The binder, an antibody Fv, covers a loop, the adjoining strand and a nearby helix on a DUF2344 domain-containing protein from an unclassified Candidatus Omnitrophota organism. This surface mixes basic side chains with hydrophobic patches. All structures and binding effects described here are computed, and none has been measured.

Target sequence: MNDIKFPLKVRFYKGNDMRYFSALDLVRVFERALRRTSLPLYFTKGFSPRVKMSFSRALKLGVEGEIEVTFYFTREISADELKGKLSSQLPDGLIMAD

Starting design: VH: DVQLQESGPGLVKPSQSLSLTCSVTGYSIDDDEAWNWIRQFPGNKLEWMGYIDYSGLIFYNPSLKNRVSITRDTSKNQFFLKLNSVTAEDTARYYCTRGEGVPDYWGQGTLVTVSA VL: DIVMTQSQKFMSTSVGDRVSITCKASQNVGSYLAWYQQKPGQSPKLLIYSASNRLTGVPDRFTGSGSGTDFTLTINNMKSEDLADYFCQQGNSIPYTFGAGTKLELK

The predicted pose of the binder on its target:
């Protein structure tokens, strides 16, 4: 249906127990959190669609630090709207930066 | 139409590394999907080896015990398999495929024999 | 790892028969189950995804059913071109895993 995707690049701080999550664990945490919002998520194509996201750098296990991720939506979403809807869905240790 | 084509040596000696290339046409490997390596052993058993996805994230089958490496070159629209320390048990037909969780397009496969 | 069991390695059948191939997952995979057909000398071809959805171009005599752990591929009015190996595959959890296959043969 909607083939246009609206990217929103945001940063998170990964700390505390979250530093021990694998890259797959972290992707699944974001996916679950985003699905619990009412945001108009853009999904990958294919026969088993996933919430589309891209990371600027490789995710490292066991390291605290900043994660830069791009989420995709079917309409334009502001960082403020994303923060307002997503922050309460994330576990402790994964905090959206300004 | 999307097409995948495997290439690489058909014969590898034990203890050496197996290296294969998948050339993709009709779809950019950094646009969407997951790009898998799957092998089929004598006797028809299929084993998913791992994938690299559109964003460059890589996931491996733990059964390969860190012997496997998957990489890509988006400028050539290719992705690669390297399997280290091969034995005769790695003799199989190797396929590259497209699809997260549901491989939908498959290459024709390339037979790799590990023999002294 | 989720083990996919196809208990029938071979099935003898005749043209026109109704054939049912079973697949059991060792853990709940929801509906994340695909079926593939493979003929000699060819790559596997996707037939069914999400347990019951036929890929475009797959004849309607092929039906997939089940969810959770127990799945069935049914071929109604079997034809000679349907003689092949059939594999189930779970896409619920990495590593993705396949059944060992079921080979359909003529009686």
């Amino acid at each position: 249906m909607n083939d246009i995707k609206f990217p929103l690049k945001v940063r998170f701080y990964k700390g505390n127990d979250m530093r021990y999550f694998s890259a797959l664990d972290l992707v699944r945490v974001f996916e679950r959190a985003l699905r619990r919002t009412s945001l108009p998520l853009y999904f990958t194509k294919g026969f088993s669609p996933r919430v589309k996201m891209s990371f600027s750098r490789a995710l490292k296990l066991g390291v605290e630090g900043e994660i830069e991720v791009t989420f995709y939506f079917t309409r334009e979403i502001s960082a403020d709207e994303l923060k307002g809807k997503l922050s309460s869905q994330l576990p402790d240790g994964l905090i959206m930066a300004d | 139409d999307v097409q995948l084509q495997e290439s690489g040596p058909g014969l590898v000696k034990p203890s050496q590394s197996l290296s294969l290339t998948c050339s993709v046409t009709g779809y950019s490997i950094d646009d969407d999907e997951a790009w898998n390596w799957i092998r089929q052993f004598p006797g028809n058993k299929l084993e998913w080896m791992g994938y690299i996805d559109y964003s460059g994230l890589i996931f491996y089958n733990p059964s390969l015990k860190n012997r496997v490496s998957i990489t890509r070159d988006t400028s050539k629209n290719q992705f690669f398999l390297k399997l280290n320390s091969v034995t005769a048990e790695d003799t199989a037909r190797y396929y590259c495929t497209r699809g997260e969780g549901v491989p939908d397009y498959w290459g024709q496969g390339t037979l790799v024999t590990v023999s002294a | 790892d989720i083990v996919m069991t196809q208990s029938q390695k071979f099935m003898s059948t005749s043209v026109g028969d109704r054939v049912s191939i079973t697949c059991k997952a060792s853990q709940n995979v929801g509906s994340y189950l695909a079926w593939y057909q493979q003929k000699p000398g060819q790559s596997p071809k996707l037939l069914i995804y999400s347990a019951s959805n036929r890929l475009t171009g797959v004849p309607d005599r092929f039906t997939g059913s089940g969810s959770g752990t127990d799945f069935t591929l049914t071929i109604n009015n079997m034809k000679s071109e349907d003689l092949a190996d059939y594999f189930c595959q779970q896409g619920n959890s990495i590593p993705y895993t396949f059944g060992a296959g079921t080979k359909l043969e003529l009686k």

HC and LC denote the binder's heavy and light chains, and numbering is sequential along each chain. The HC loops meet the target's loop around Lys45 and Arg50, its strand from Met53 to Phe55, and its helix at Ala23 and Leu24. Both chains surround target Phe47. The starting design is the first lead.

## Design 1

HC Y54F/LC L55Y ranks far worse than the current lead. HC Tyr54, in CDR-H2, lies against target Thr44, Lys52 and Met53 and hydrogen-bonds to the Met53 backbone, while LC Leu55 touches target Phe47. Phenylalanine lacks the hydroxyl for that bond, and tyrosine adds bulk beside Phe47. Either could matter, but the model gives no reliable pose to check.

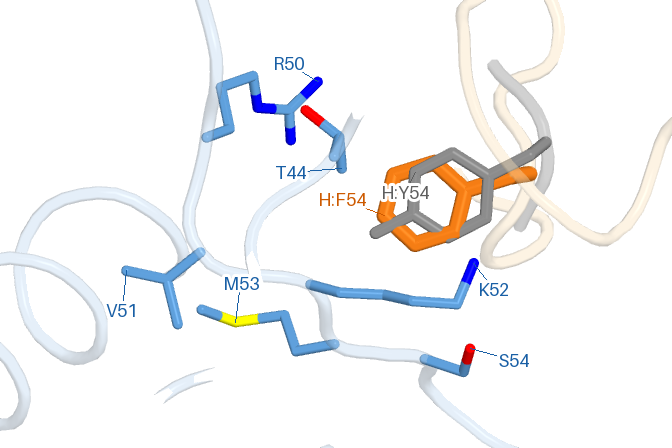
HC Y54F near target Thr44, Lys52 and Met53, with the old side chain gray, the new one orange and target residues blue. These views use one predicted model apiece and draw its polar contacts as dashes; the text counts only contacts that most of the models share.

## Design 2

With HC E33R/LC Y32R, predicted affinity falls. HC Glu33, in CDR-H1, hydrogen-bonds to the backbone of target Gly46, and LC Tyr32 only grazes target Ser48. The new placement is uncertain, but two added positive charges may suit this basic loop poorly.

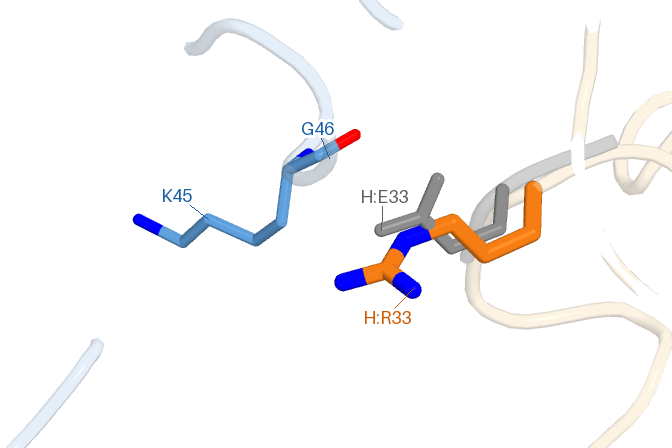
HC E33R beside target Lys45 and Gly46.

## Design 3

HC E33D/LC Y49E is predicted to be severely damaging. The shorter aspartate may not reach the target Gly46 backbone, while glutamate replaces a framework ring resting on target Phe47 with a charge. Without a dependable pose, both explanations remain inferences.

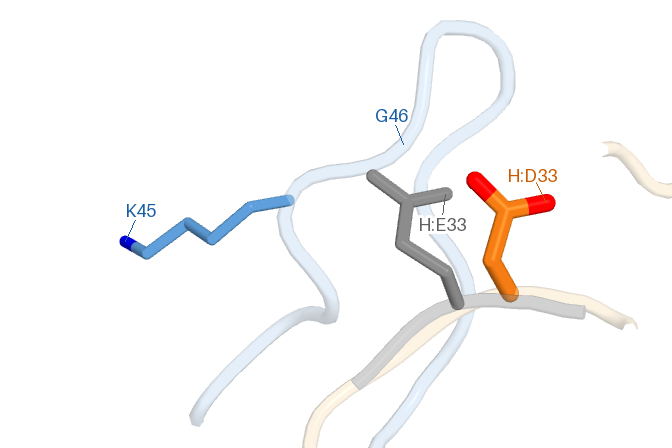
HC E33D with target Lys45 and Gly46.

## Design 4

The modelled interaction gets much weaker with HC E33D/LC L55Q, and no clear binding geometry emerges. Aspartate again shortens the side chain facing target Gly46, and glutamine makes the CDR-L2 contact with target Phe47 polar. Because E33D is again paired with a change beside Phe47, its own cost is unknown.

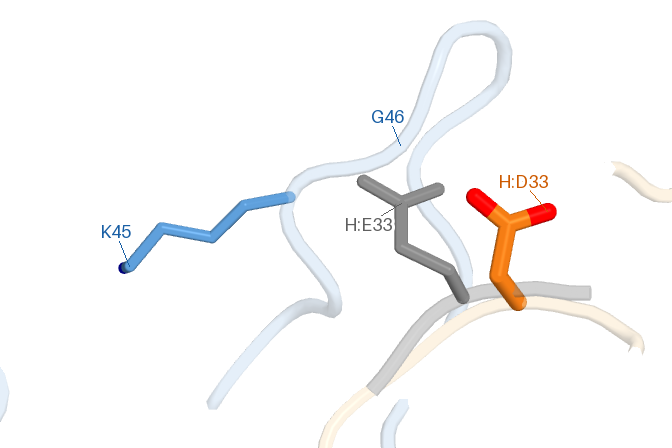
HC E33D next to target Lys45 and Gly46.

## Design 5

HC Y54R/S55A is far less likely to bind, by the model. Arginine replaces the ring beside target Lys52 with a potentially repulsive charge, and alanine removes the hydroxyl from HC Ser55, which sits against target Ser54. The model cannot place this variant with confidence.

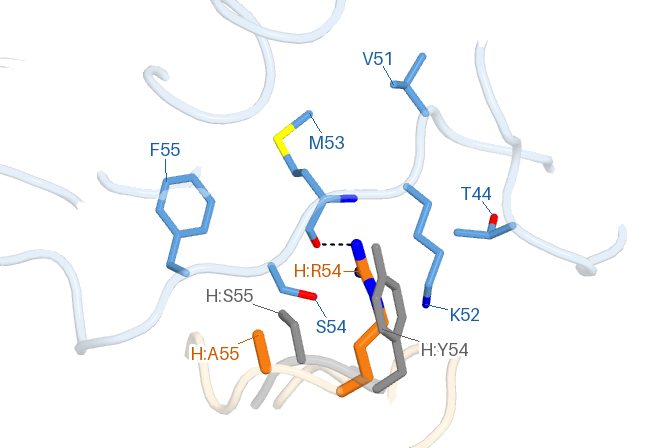
HC Y54R/S55A along target Lys52, Met53 and Ser54.

## Design 6

Predicted affinity falls sharply for HC F59T/D104L. HC Phe59 covers Ala23 and Leu24 on the target helix, a hydrophobic patch that the small threonine probably cannot span. HC Asp104 borders target Phe47, where leucine might look suitable, but it could also disturb the base of CDR-H3. The pose is too uncertain to separate these effects.

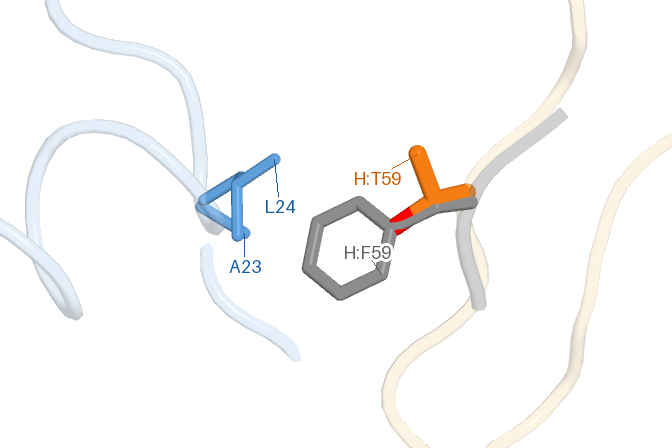
HC F59T facing target Ala23 and Leu24.

## Design 7

HC D53N/E100D ranks better and becomes the current lead. In CDR-H3, HC Glu100 merely lay against target Arg50, whereas Asp100 forms a salt bridge with it. The shorter side chain apparently positions the same charge more favorably. HC residue 53 has no persistent target contact before or after, so the bridge is the visible explanation, although an indirect contribution from Asn53 remains possible.

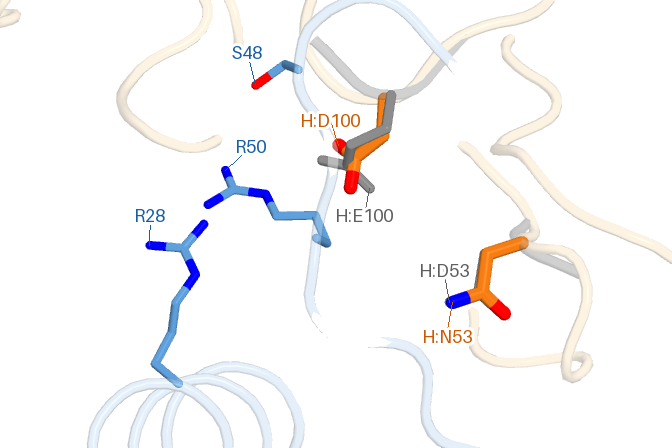
HC D53N/E100D with target Arg28, Ser48 and Arg50.

## Design 8

HC Y54F/S55Y ranks far below the current lead and yields no trustworthy pose. HC residue 54 again lacks the hydroxyl that can bond to the target Met53 backbone. A large ring in place of HC Ser55 may also crowd the target strand at Ser54.

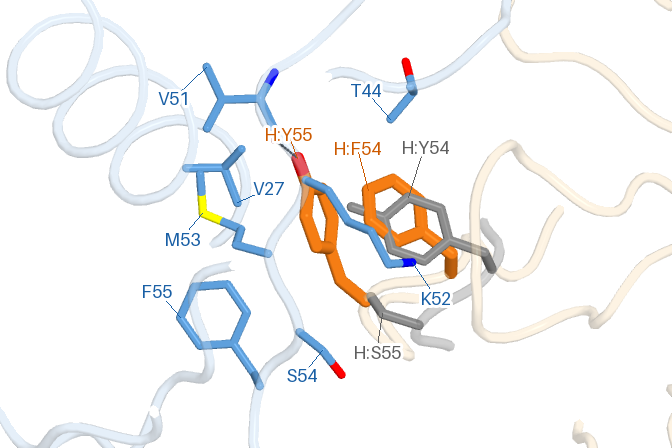
HC Y54F/S55Y near target Met53, Ser54 and Phe55.

## Design 9

For HC D32Q/Y54Q, the modelled interaction gets much weaker. HC Asp32 contacts target Thr44 and Lys45, hydrogen-bonds to the Lys45 backbone and forms a salt bridge with Lys52. Neutral glutamine cannot keep that bridge, and at HC position 54 it offers no flat ring. The pose is unresolved, but two neighboring anchors are plausibly lost together.

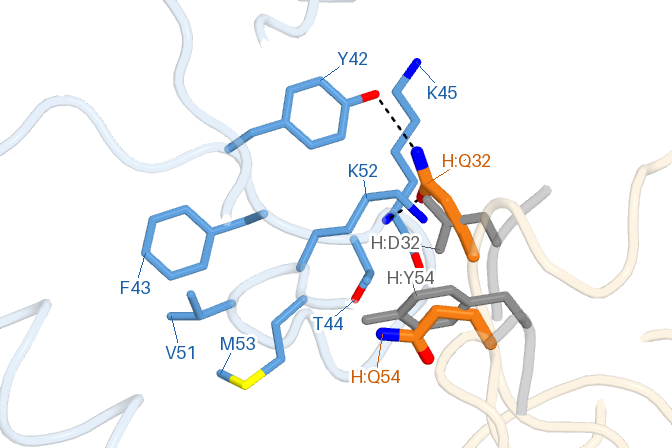
HC D32Q/Y54Q around target Thr44, Lys45, Lys52 and Met53.

## Design 10

HC S55D/L57I is predicted to be highly damaging. Aspartate brings a charge against target Ser54, and isoleucine moves the branch point of HC Leu57, which touched target Phe55 in the starting design. A poorer fit to the strand is conceivable, though no reliable pose supports it.

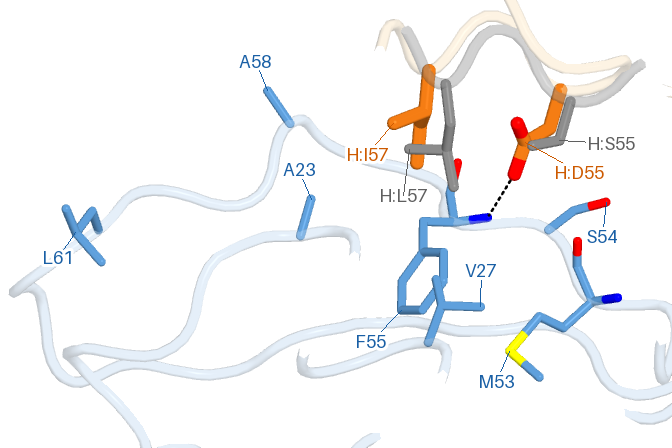
HC S55D/L57I beside target Val27, Ser54 and Phe55.

## Design 11

HC S55Q/LC Y49W is much less likely to bind, by the model, and its placement is uncertain. Both substitutions enlarge a contacting side chain, one against target Ser54 and the other against target Phe47. Either site may lack the room.

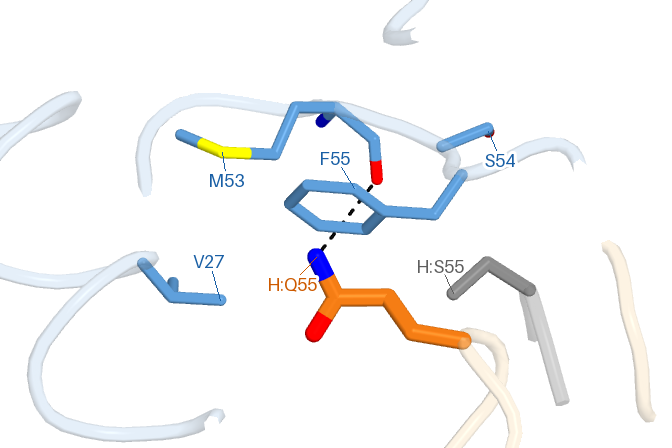
HC S55Q near target Met53, Ser54 and Phe55.

## Design 12

Predicted affinity falls steeply with HC D32S/Y54L. Serine gives up the charge that pairs with target Lys52, while leucine stays hydrophobic but has no side-chain group able to bond to target Met53. The model finds no convincing pose, consistent with a need for specific polar contacts here.

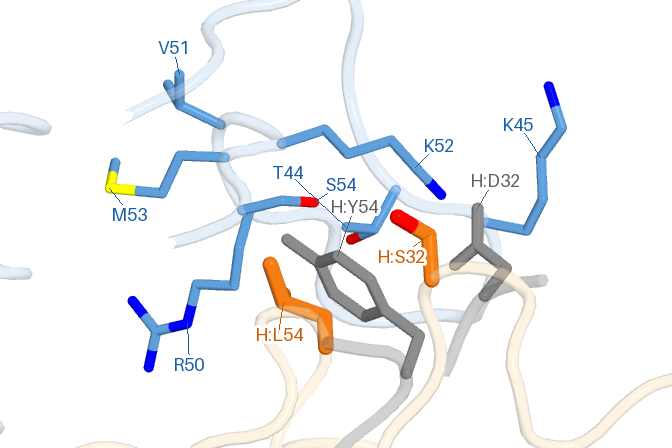
HC D32S/Y54L laid onto the earlier design's pose, with target Thr44, Lys45, Lys52 and Met53.

## Design 13

LC L55I/Y96V ranks far worse. Isoleucine reshapes the contact with target Phe47, and valine removes a CDR-L3 ring that only brushes target Arg50. These modest contacts do not explain so large a loss, and the pose is unreliable. LC Tyr96 may instead help support the neighboring loops.

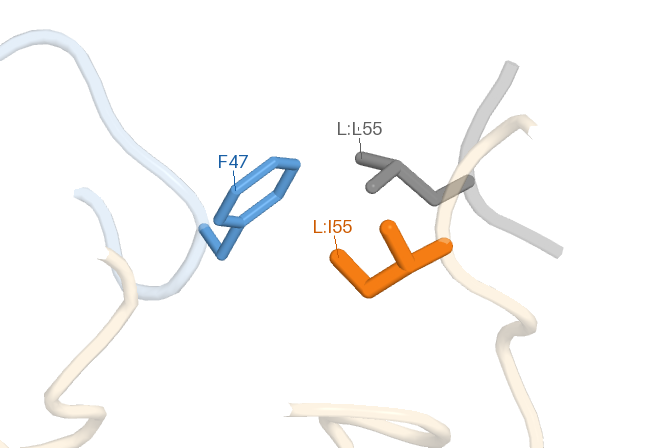
LC L55I against target Phe47.

## Design 14

The modelled interaction gets much stronger with HC E33Y/LC S93D, which becomes the current lead. HC Tyr33 trades the glutamate's hydrogen bond to Gly46 for packing against target Lys45 and Gly46. Glycine leaves the backbone exposed, so a flat ring can plausibly cover more of this loop than the charged residues tried here. LC residue 93 makes no lasting contact in either form, though its new negative charge could help at a distance.

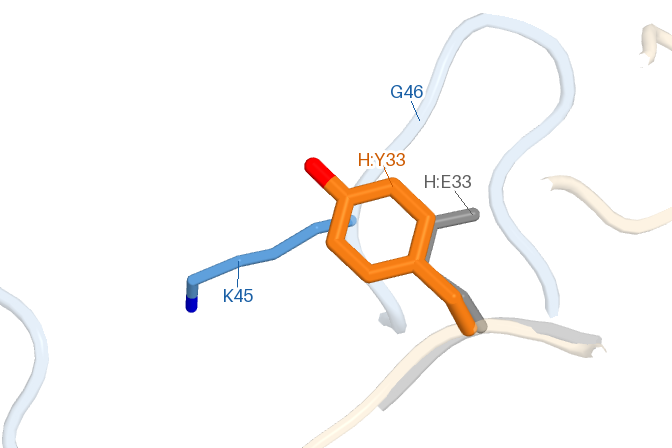
HC E33Y at target Lys45 and Gly46.

## Design 15

LC Y49L/L55K is predicted to be strongly damaging. LC Leu49 still touches target Phe47, but LC Lys55 no longer holds any consistent target contact. The likely cost is a less complete hydrophobic enclosure of Phe47, with one wall smaller and another charged.

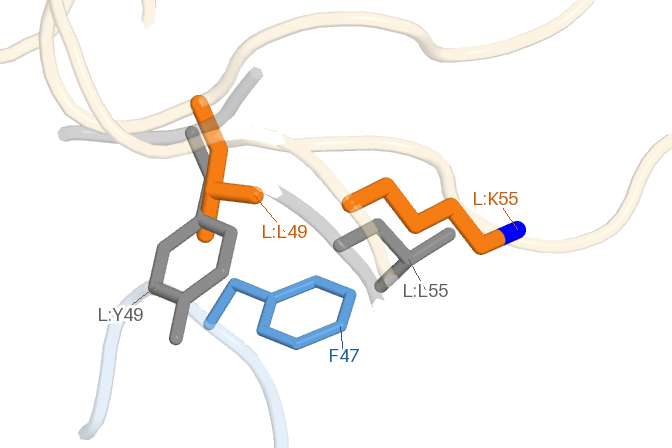
LC Y49L/L55K around target Phe47.

## Design 16

HC Y54W/D104Y ranks far behind the current lead, with no dependable pose. Tryptophan is aromatic but larger than tyrosine, and its hydrogen-bond donor sits elsewhere, so it may miss the target Met53 backbone. Tyrosine at HC position 104 may crowd target Phe47 or alter CDR-H3.

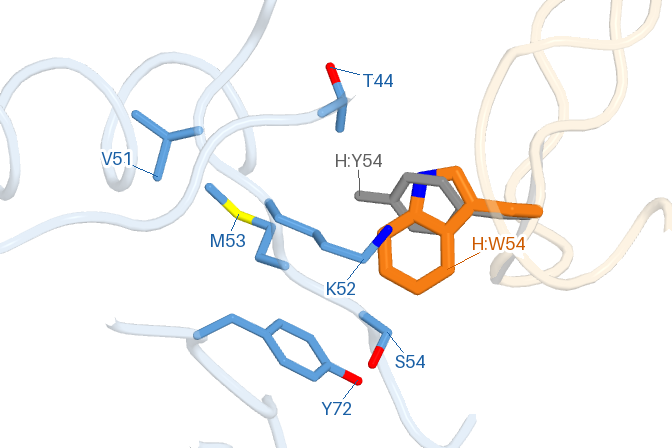
HC Y54W beside target Thr44, Lys52 and Met53.

## Design 17

With HC S28P/Y33E, predicted affinity falls. The restored HC Glu33 makes only marginal contact with target Lys45 and Gly46, where tyrosine had packed. HC residue 28 stays out of regular contact. Since LC Asp93 is retained, this supports a role for Tyr33, although proline could itself distort CDR-H1.

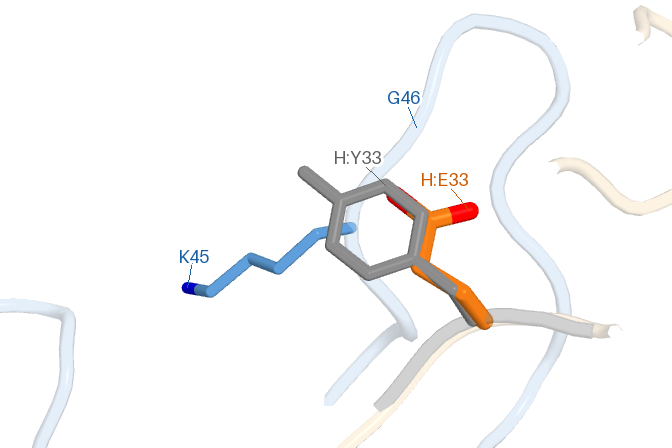
HC Y33E near target Lys45 and Gly46.

## Design 18

HC L57F/F59Y ranks worse than the current lead. HC Leu57 by now only skims target Val27, and phenylalanine packs against it more fully. However, HC Tyr59 keeps the contact with target Leu24 and loses that with Ala23. The added hydroxyl may fit this nonpolar patch poorly, or the two rings may hinder each other.

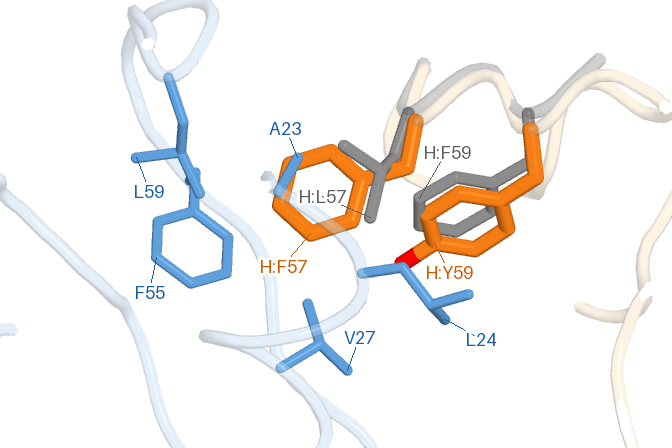
HC L57F/F59Y facing target Ala23, Leu24 and Val27.

## The resulting antibody

Design 14 is the best overall, carrying HC E33Y/D53N/E100D and LC S93D, and it ranks far above the starting design.

Final design: VH: DVQLQESGPGLVKPSQSLSLTCSVTGYSIDDDYAWNWIRQFPGNKLEWMGYINYSGLIFYNPSLKNRVSITRDTSKNQFFLKLNSVTAEDTARYYCTRGDGVPDYWGQGTLVTVSA VL: DIVMTQSQKFMSTSVGDRVSITCKASQNVGSYLAWYQQKPGQSPKLLIYSASNRLTGVPDRFTGSGSGTDFTLTINNMKSEDLADYFCQQGNDIPYTFGAGTKLELK

Its interface is modelled with confidence. Alongside the contacts of HC Tyr33 and Asp100, LC Gly91 makes a backbone hydrogen bond to target Arg50 and LC Ile94 rests on target Leu24. HC Asp31 keeps its backbone hydrogen bond to target Lys52.

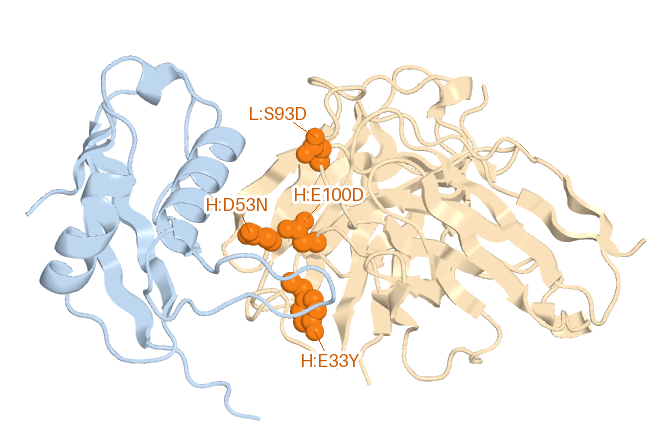
The whole final complex, with the target pale blue, the binder pale orange and side chains that differ from the start as orange spheres.

## What the target favors

Every design combines two substitutions, so individual preferences are inferences. The predictions favor short acidic side chains at HC positions 32 and 100, paired with target Lys52 and Arg50. They also favor tyrosine at HC 33, over target Lys45 and Gly46, and at HC 54, where it both packs and hydrogen-bonds to the Met53 backbone. Every design replacing HC Tyr54 ranks far worse.

Target Phe47 appears best served by its original enclosure of LC Leu46, Tyr49 and Leu55 with HC Val102 and Asp104. The model likewise prefers a small serine at HC 55 against the strand and phenylalanine at HC 59 against the helix. The predictions argue against adding positive charge near the basic loop, introducing polar residues or extra bulk around Phe47, and assuming that a similar side chain will preserve a closely fitted contact.